# A nanobody against a response regulatory domain

The starting design is a nanobody (VHH) with this sequence: QVQLVESGGGLVQAGGSLRLSCAASERNFDINAMGWFRQAPGKEREFVAAINLILGKTDYADSVKGRFTISRDNNKNTISLQMNSLKPEDTAVYYCAASYFFRDLRRESRYHHWGQGTQVTVSS

Its target is a response regulatory domain-containing protein from Betaproteobacteria: MLVDDNEADNVFHEIMIRRAGFTGDVLIFDNGVDALDFMRQDQLRLPTCIFLDINMPMLDGFEVAIQAAPLLEGRDTTVLVMLTSSGSPQDRERAAQIPVISGYVTKPLAAALVRDMLAA

The predicted pose of the binder on its target:
Amino acid sequence: MLVDDNEADNVFHEIMIRRAGFTGDVLIFDNGVDALDFMRQDQLRLPTCIFLDINMPMLDGFEVAIQAAPLLEGRDTTVLVMLTSSGSPQDRERAAQIPVISGYVTKPLAAALVRDMLAA
Amino acid sequence: QVQLVESGGGLVQAGGSLRLSCAASERNFDINAMGWFRQAPGKEREFVAAINLILGKTDYADSVKGRFTISRDNNKNTISLQMNSLKPEDTAVYYCAASYFFRDLRRESRYHHWGQGTQVTVSS
Repeated sequence: MLVDDNEADNVFHEIMIRRAGFTGDVLIFDNGVDALDFMRQDQLRLPTCIFLDINMPMLDGFEVAIQAAPLLEGRDTTVLVMLTSSGSPQDRERAAQIPVISGYVTKPLAAALVRDMLAA
Repeated sequence: QVQLVESGGGLVQAGGSLRLSCAASERNFDINAMGWFRQAPGKEREFVAAINLILGKTDYADSVKGRFTISRDNNKNTISLQMNSLKPEDTAVYYCAASYFFRDLRRESRYHHWGQGTQVTVSS
């Protein structure tokens, strides 16, 4: 699941996910509101990795993560990872303090990194 | 590719101490946690200790709490495990591991890179 208002980033990251050998569904949302609505209606019944950008209009990535927390509670097969251009130590530390956020990765998402995550 | 190299293993008498080290072959800013696991002969590999590299928070298996201390080097690509008051039941191959995640670090599935392991033998 990719949540990012940048279309070029979404296209690039989908390509990298496919290059890593992932053959499942890649869900793309260009805003946090639509992503949250999907989580409320659909139960994310498959193992899911959510890549979430910080800088988005209306709801930023941290606000999306905080609102997603009750929707993802008890879902052991779902992980939420920040995928952002921000290299800020402050943003990384904030992410580490938010329980629903499992990881923090800087753009661009490399196929090698996705492959490492899939192999686990 | 991140490669992890353990060092510091060996033979020690019960009650003794050892310090294990784990160095990453290259700096990877997306590695957010590191940890130690161990496997005794005929047993499953078990969690020993982990450190969140962002916040410095540590976690320990109950069996080693108070005896083992995980720490990171200020240069950040090396972690250490100080093992005090060693017991024969601590005898195992010790593995270093690295994770892109910083949560649920007791689970092996959270770790994406593994070292080759170093033998620790504690004699009675």

Residues are numbered sequentially along each chain. All structures and outcomes here are computed predictions, untested by experiment.

In the binder's CDR3, F101 lies against target V79, V81, S102 and M117, while F102 pairs backbones with target S102. Binder R103 hydrogen-bonds to the backbone where a target helix runs into a loop, and binder Y100, H112 and H113 gather around target D116. CDR2 rests on the helix carrying target A96, and CDR1 reaches the strand from target Y104 to T106.

Each candidate is made from the best design so far, called the parent sequence.

## F102V and R107M

Does this pair gain or lose affinity? It is predicted to lose a great deal.

The F102 ring is part of a contact with target A95, A96 and I101 through G103, whereas binder R107 only grazes target D76. The candidate has no reliable pose. Valine may be too short for the site, but neither mutation is tested alone.

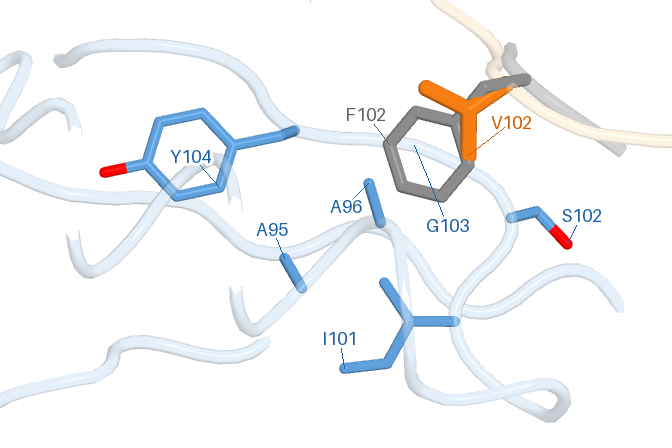
F102V beside target A95, A96 and I101 to Y104, with the old side chain gray, the new one orange and target residues blue. Each close-up shows one of several predicted models, with close polar atoms joined by dashes; the description keeps to bonds found in a majority of the models.

## F29D, D30N, L55T and F101N

Where does this candidate stand against the parent sequence? Far behind in predicted binding.

Three hydrophobic side chains become polar or charged, and no dependable complex emerges. Asparagine plausibly suits target V79, V81 and M117 poorly, though the other mutations could matter as much.

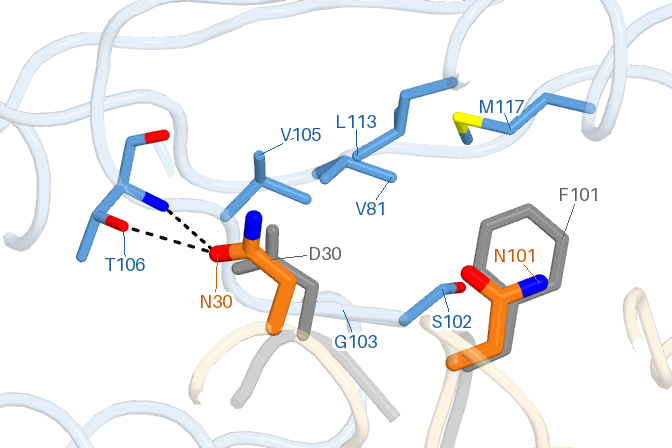
D30N and F101N near target V81, V105, T106 and M117.

## L55W

Should L55W count as a gain of binding? No, it is predicted to lose binding.

This CDR2 leucine sits against target A96 and Q97. With tryptophan the binder's placement becomes uncertain, suggesting that the large ring fits this helix surface less well.

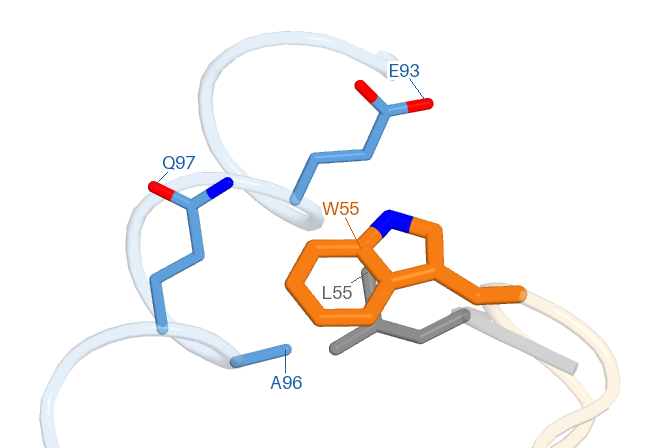
L55W beside target E93, A96 and Q97.

## N32K and L55Y

Is this candidate predicted to be the better binder? No, it is predicted to be far worse.

Binder N32 hydrogen-bonds to target R92 and the backbone of Y104. Lysine could be repelled by that arginine, while tyrosine again puts a ring at binder position 55. No trustworthy pose is available to distinguish these explanations.

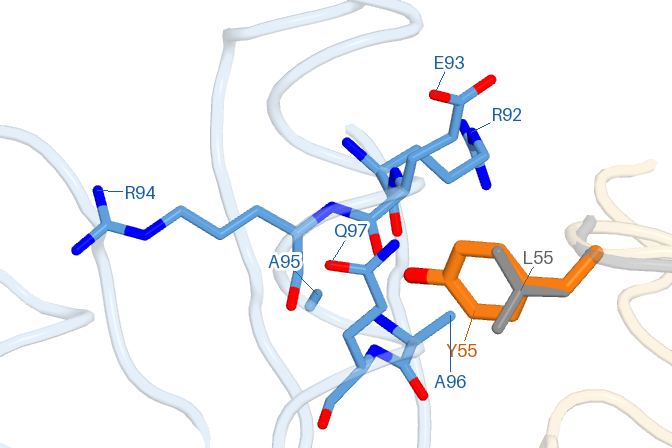
L55Y laid onto the earlier design's pose, beside target R92 to Q97.

## N32S, L55R, F101L and F102Y

Does affinity rise or fall with these mutations? Computed affinity falls sharply.

All four positions touch the target in the parent sequence. Serine may not reach the partners of binder N32, and tyrosine adds a hydroxyl near target A95 and A96. Without a settled pose, the cause stays open.

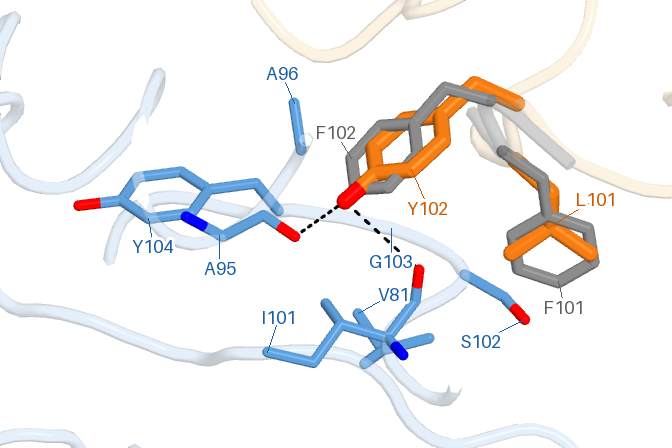
F102Y and F101L near target V81, A95, A96 and S102.

## I54S, F102N, R103L and H113R

Is this candidate ahead of the parent sequence or behind it? Its modelled binding is far behind.

Binder I54 and F102 give up hydrophobic bulk around target A96. Leucine also cannot reproduce an arginine side chain's hydrogen bonds, and R103 bonds to the target backbone at A96, I98, P99 and I101. Either loss might explain why no convincing pose appears.

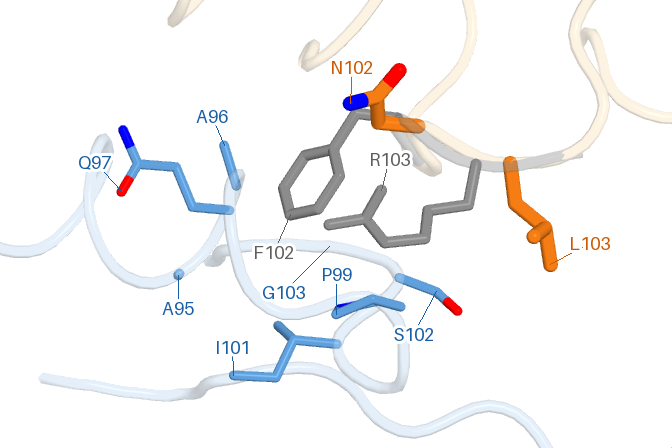
F102N and R103L near target A96, P99, I101 and S102.

## L55G, S99G, R107S and Y111K

Do these mutations amount to a gain of binding? No, a large loss is predicted.

Binder S99 has no steady target contact, and R107 and Y111 only brush the surface. Removing the leucine that meets target A96 and Q97 is one likely cost, and the glycines may loosen their loops. The resulting pose is uncertain.

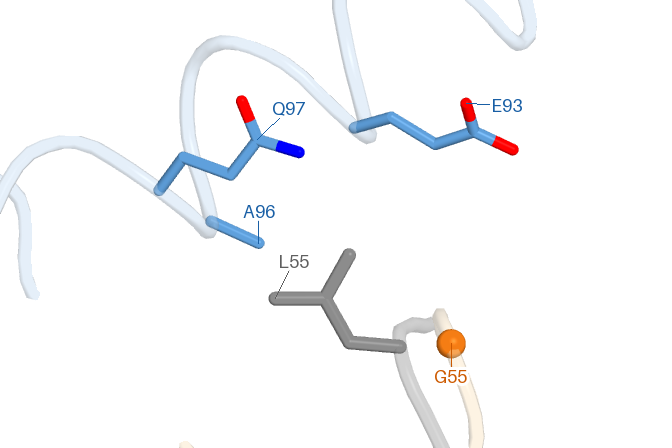
L55G laid onto the earlier design's pose, beside target E93, A96 and Q97.

## F29N, N32D, L55Q and Y100P

Is this candidate expected to bind better? No, it is expected to bind worse.

Binder Y100 lies against target L113, D116 and M117 and hydrogen-bonds to D116. Proline lacks its aromatic ring and hydroxyl and may bend CDR3. With the other mutations present and no firm pose, that is only a possible cause.

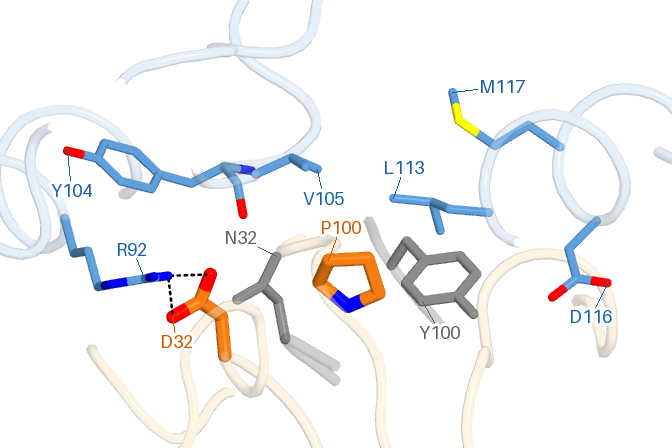
Y100P and N32D near target R92, Y104, L113, D116 and M117.

## H113K

Does H113K gain or lose affinity? It gains predicted affinity.

The histidine rests against target D116. Lysine keeps that contact and adds a salt bridge, which probably reflects its more dependable positive charge. This seems to outweigh the lost contact between binder H112 and target A120. H113K joins the parent sequence.

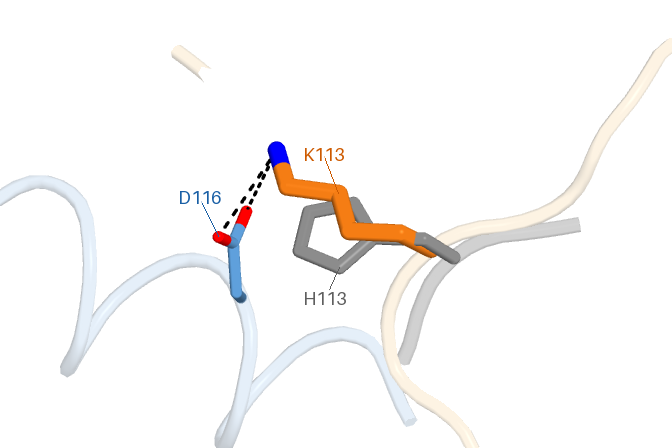
H113K beside target D116.

## Y100K and F102W

Where does this pair stand relative to the new parent sequence? Behind it in computed binding.

Lysine could in principle pair with target D116, but it sacrifices the tyrosine's ring beside target L113 and M117. Tryptophan may crowd the site around target A96. Neither idea can be checked, because the binder is not placed reliably.

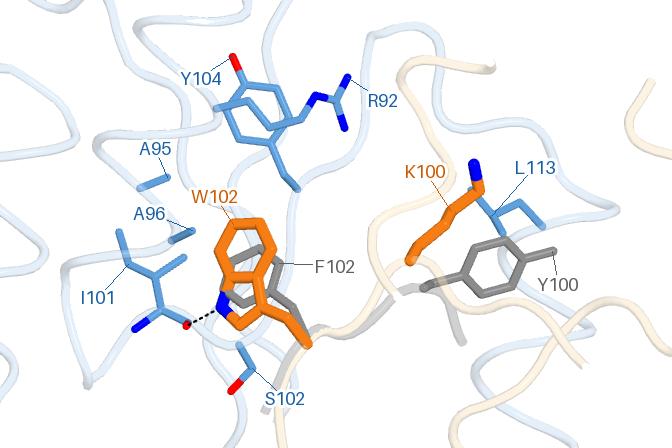
F102W and Y100K near target A95, A96, S102 and L113.

## D30N

Is D30N a gain-of-binding mutation? No, its predicted effect is about neutral.

Aspartate and asparagine both touch target V105 and L113 and hydrogen-bond to T106, including its backbone. The charge at this CDR1 position therefore appears dispensable. The parent sequence keeps D30.

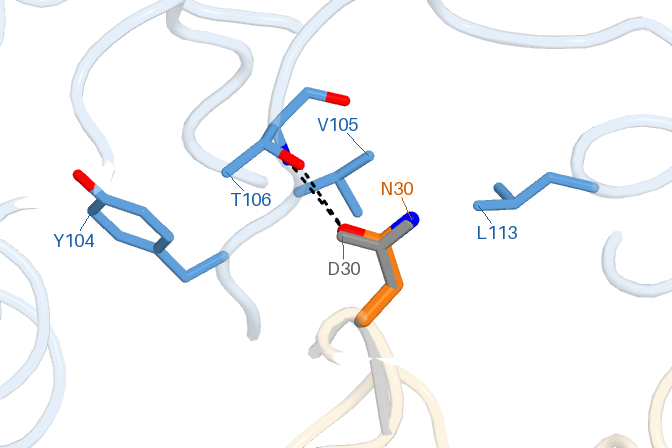
D30N beside target V105, T106 and L113.

## D30F and S109N

Is this pair predicted to make a better binder? No, a far worse one.

Phenylalanine is bulky and offers no side-chain hydrogen bond to target T106. Since binder S109 only skims target A120, D30F is the likelier cause, although it is not isolated and the pose is unresolved.

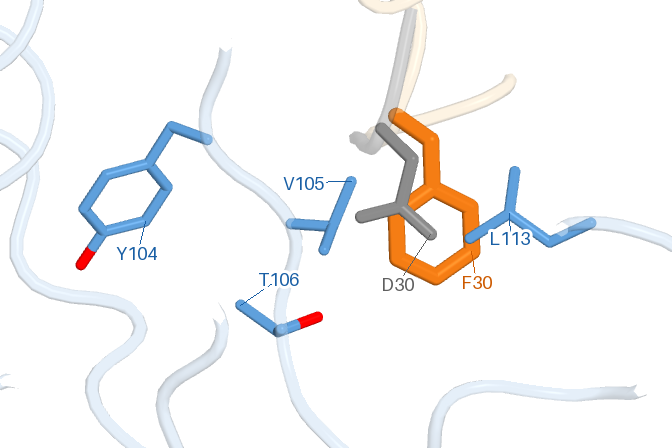
D30F beside target V105, T106 and L113.

## F101L and F102M

Is affinity gained or lost with this pair? It is predicted to be gained.

Binder L101 touches target S102 but no longer V79, V81 or M117. Binder M102 loses target A95 while keeping its other neighbours and the backbone pairing with S102. Binder N32 also loses its bond to target R92, and R103 its packing against target P99.

These thinner contacts do not explain the gain, though flexible methionine may let the loop settle more comfortably. Both mutations are carried forward.

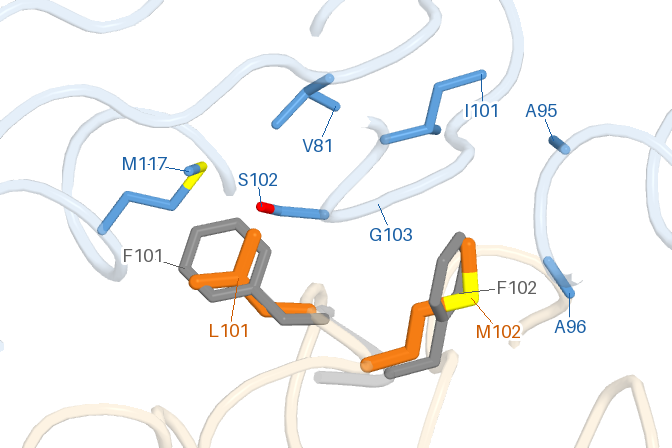
F102M and F101L near target V81, A96, S102 and M117.

## L55G and L101F

Where does this candidate fall against the parent sequence? Far behind in predicted binding.

Binder L55 now covers target E93, A96 and Q97, and glycine removes that side chain. No clear pose remains. Both candidates containing L55G fare badly, but restoring phenylalanine next to binder M102 may carry its own cost.

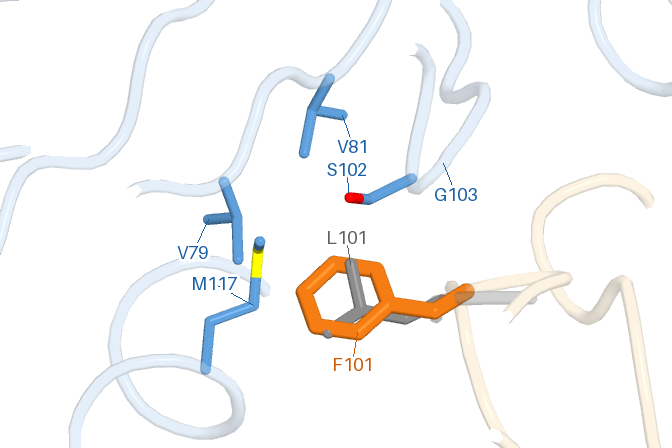
L101F near target V79, V81, S102 and M117.

## N52M

Should N52M be considered a gain of binding? No, modelled binding weakens.

Both side chains make only glancing contact with target A96, but binder L55 loses its contact with target Q97. The longer methionine may disturb the shape of CDR2 without adding useful packing.

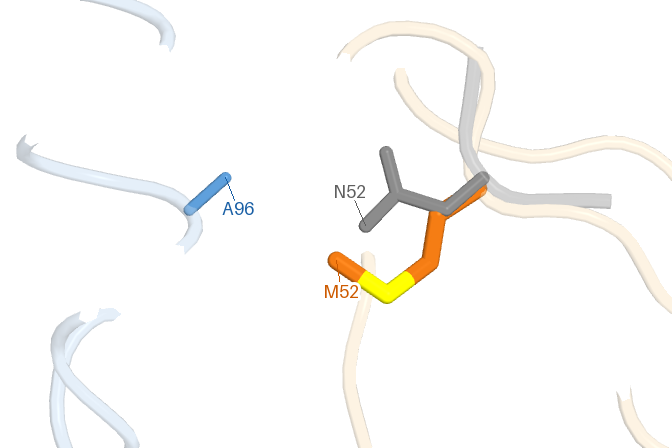
N52M beside target A96.

## D30N on the current parent sequence

Is D30N predicted to bind better in this background? No, it is predicted to be comparable.

The contacts with target V105, T106 and L113 again survive, consistent with shape and hydrogen bonding mattering more than charge. The parent sequence is unchanged.

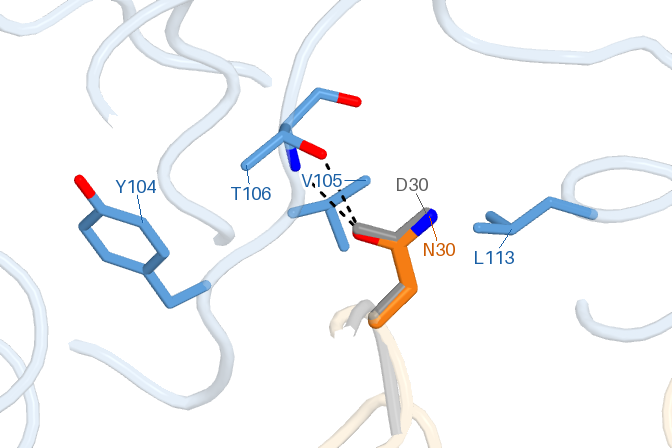
D30N near target Y104 to T106 and L113.

## D30N, K57S, E108R and Y111I

Does this combination gain or lose affinity? It gains computed affinity.

Binder N30 keeps the aspartate's contacts, positions 57 and 108 have no steady contact before or after, and position 111 still just grazes target A120. Binder M102 loses target I101, and R103 loses its bond to the backbone of target P99.

The contacts do not account for the gain. D30N alone is neutral, so the other mutations probably contribute, perhaps through charge or loop shape. All four enter the parent sequence.

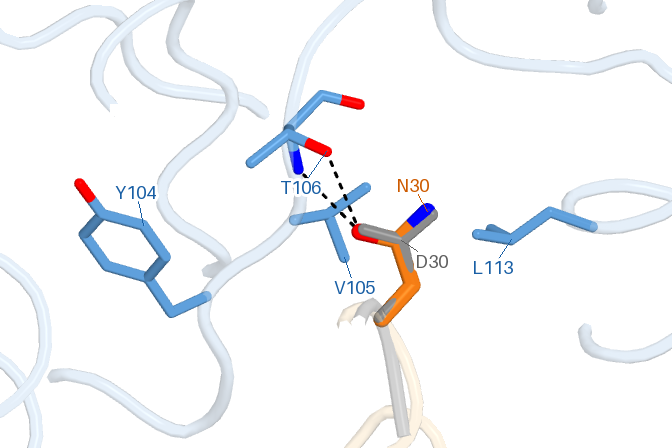
D30N against target Y104, V105, T106 and L113.

## I54N, Y100F, S109Y and R110Q

How does this candidate compare with the parent sequence? Its predicted binding trails far behind.

Asparagine replaces the isoleucine lying on target R92, E93 and A96, and Y100F removes the hydroxyl available to target D116. Binder positions 109 and 110 are peripheral, so the first two mutations are the stronger suspects, but no reliable pose confirms this.

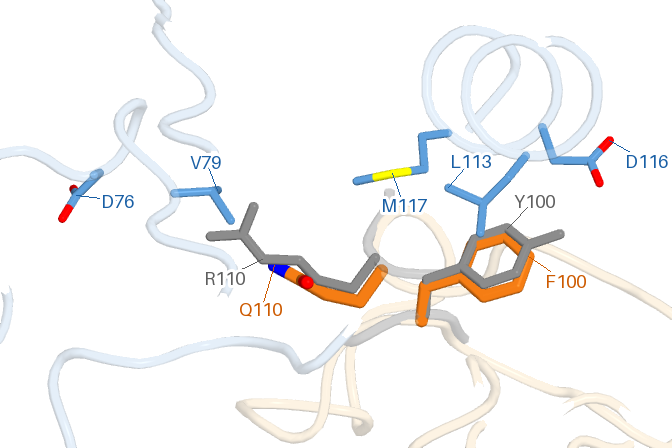
Y100F and R110Q near target D76, V79, L113 and D116.

## What the target wants from a binder

The best design carries D30N, K57S, F101L, F102M, E108R, Y111I and H113K. It is predicted to bind far better than the start, with moderate confidence in its modelled interface.

Its sequence is: QVQLVESGGGLVQAGGSLRLSCAASERNFNINAMGWFRQAPGKEREFVAAINLILGSTDYADSVKGRFTISRDNNKNTISLQMNSLKPEDTAVYYCAASYLMRDLRRRSRIHKWGQGTQVTVSS

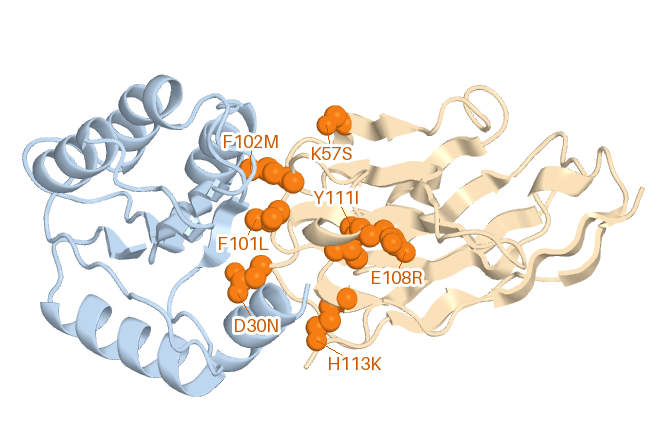
The final complex, with the target pale blue, the binder pale orange and side chains that differ from the start as orange spheres.

The predictions favor a CDR3 that pairs backbones with target S102 and surrounds target D116. Lysine at binder position 113, forming a salt bridge to that aspartate, is the only gain traced to a single mutation. Leucine and methionine at binder 101 and 102 are favored as a pair over two phenylalanines. Binder Y100 and R103 keep hydrogen bonds to target D116 and the target backbone respectively, though neither is varied alone.

In CDR2, the favored design keeps aliphatic I54 and L55 on the target helix, with N52 nearby. In CDR1, it has small hydrogen-bonding side chains facing the target strand: asparagine at 32, and asparagine at 30, where aspartate does about as well.

The predictions argue against tryptophan at binder 55 and methionine at 52. Less directly, since these come in combinations, they discourage glycine at 55, phenylalanine at 30, small polar residues at 54, 101 or 102, and replacing binder Y100 or R103.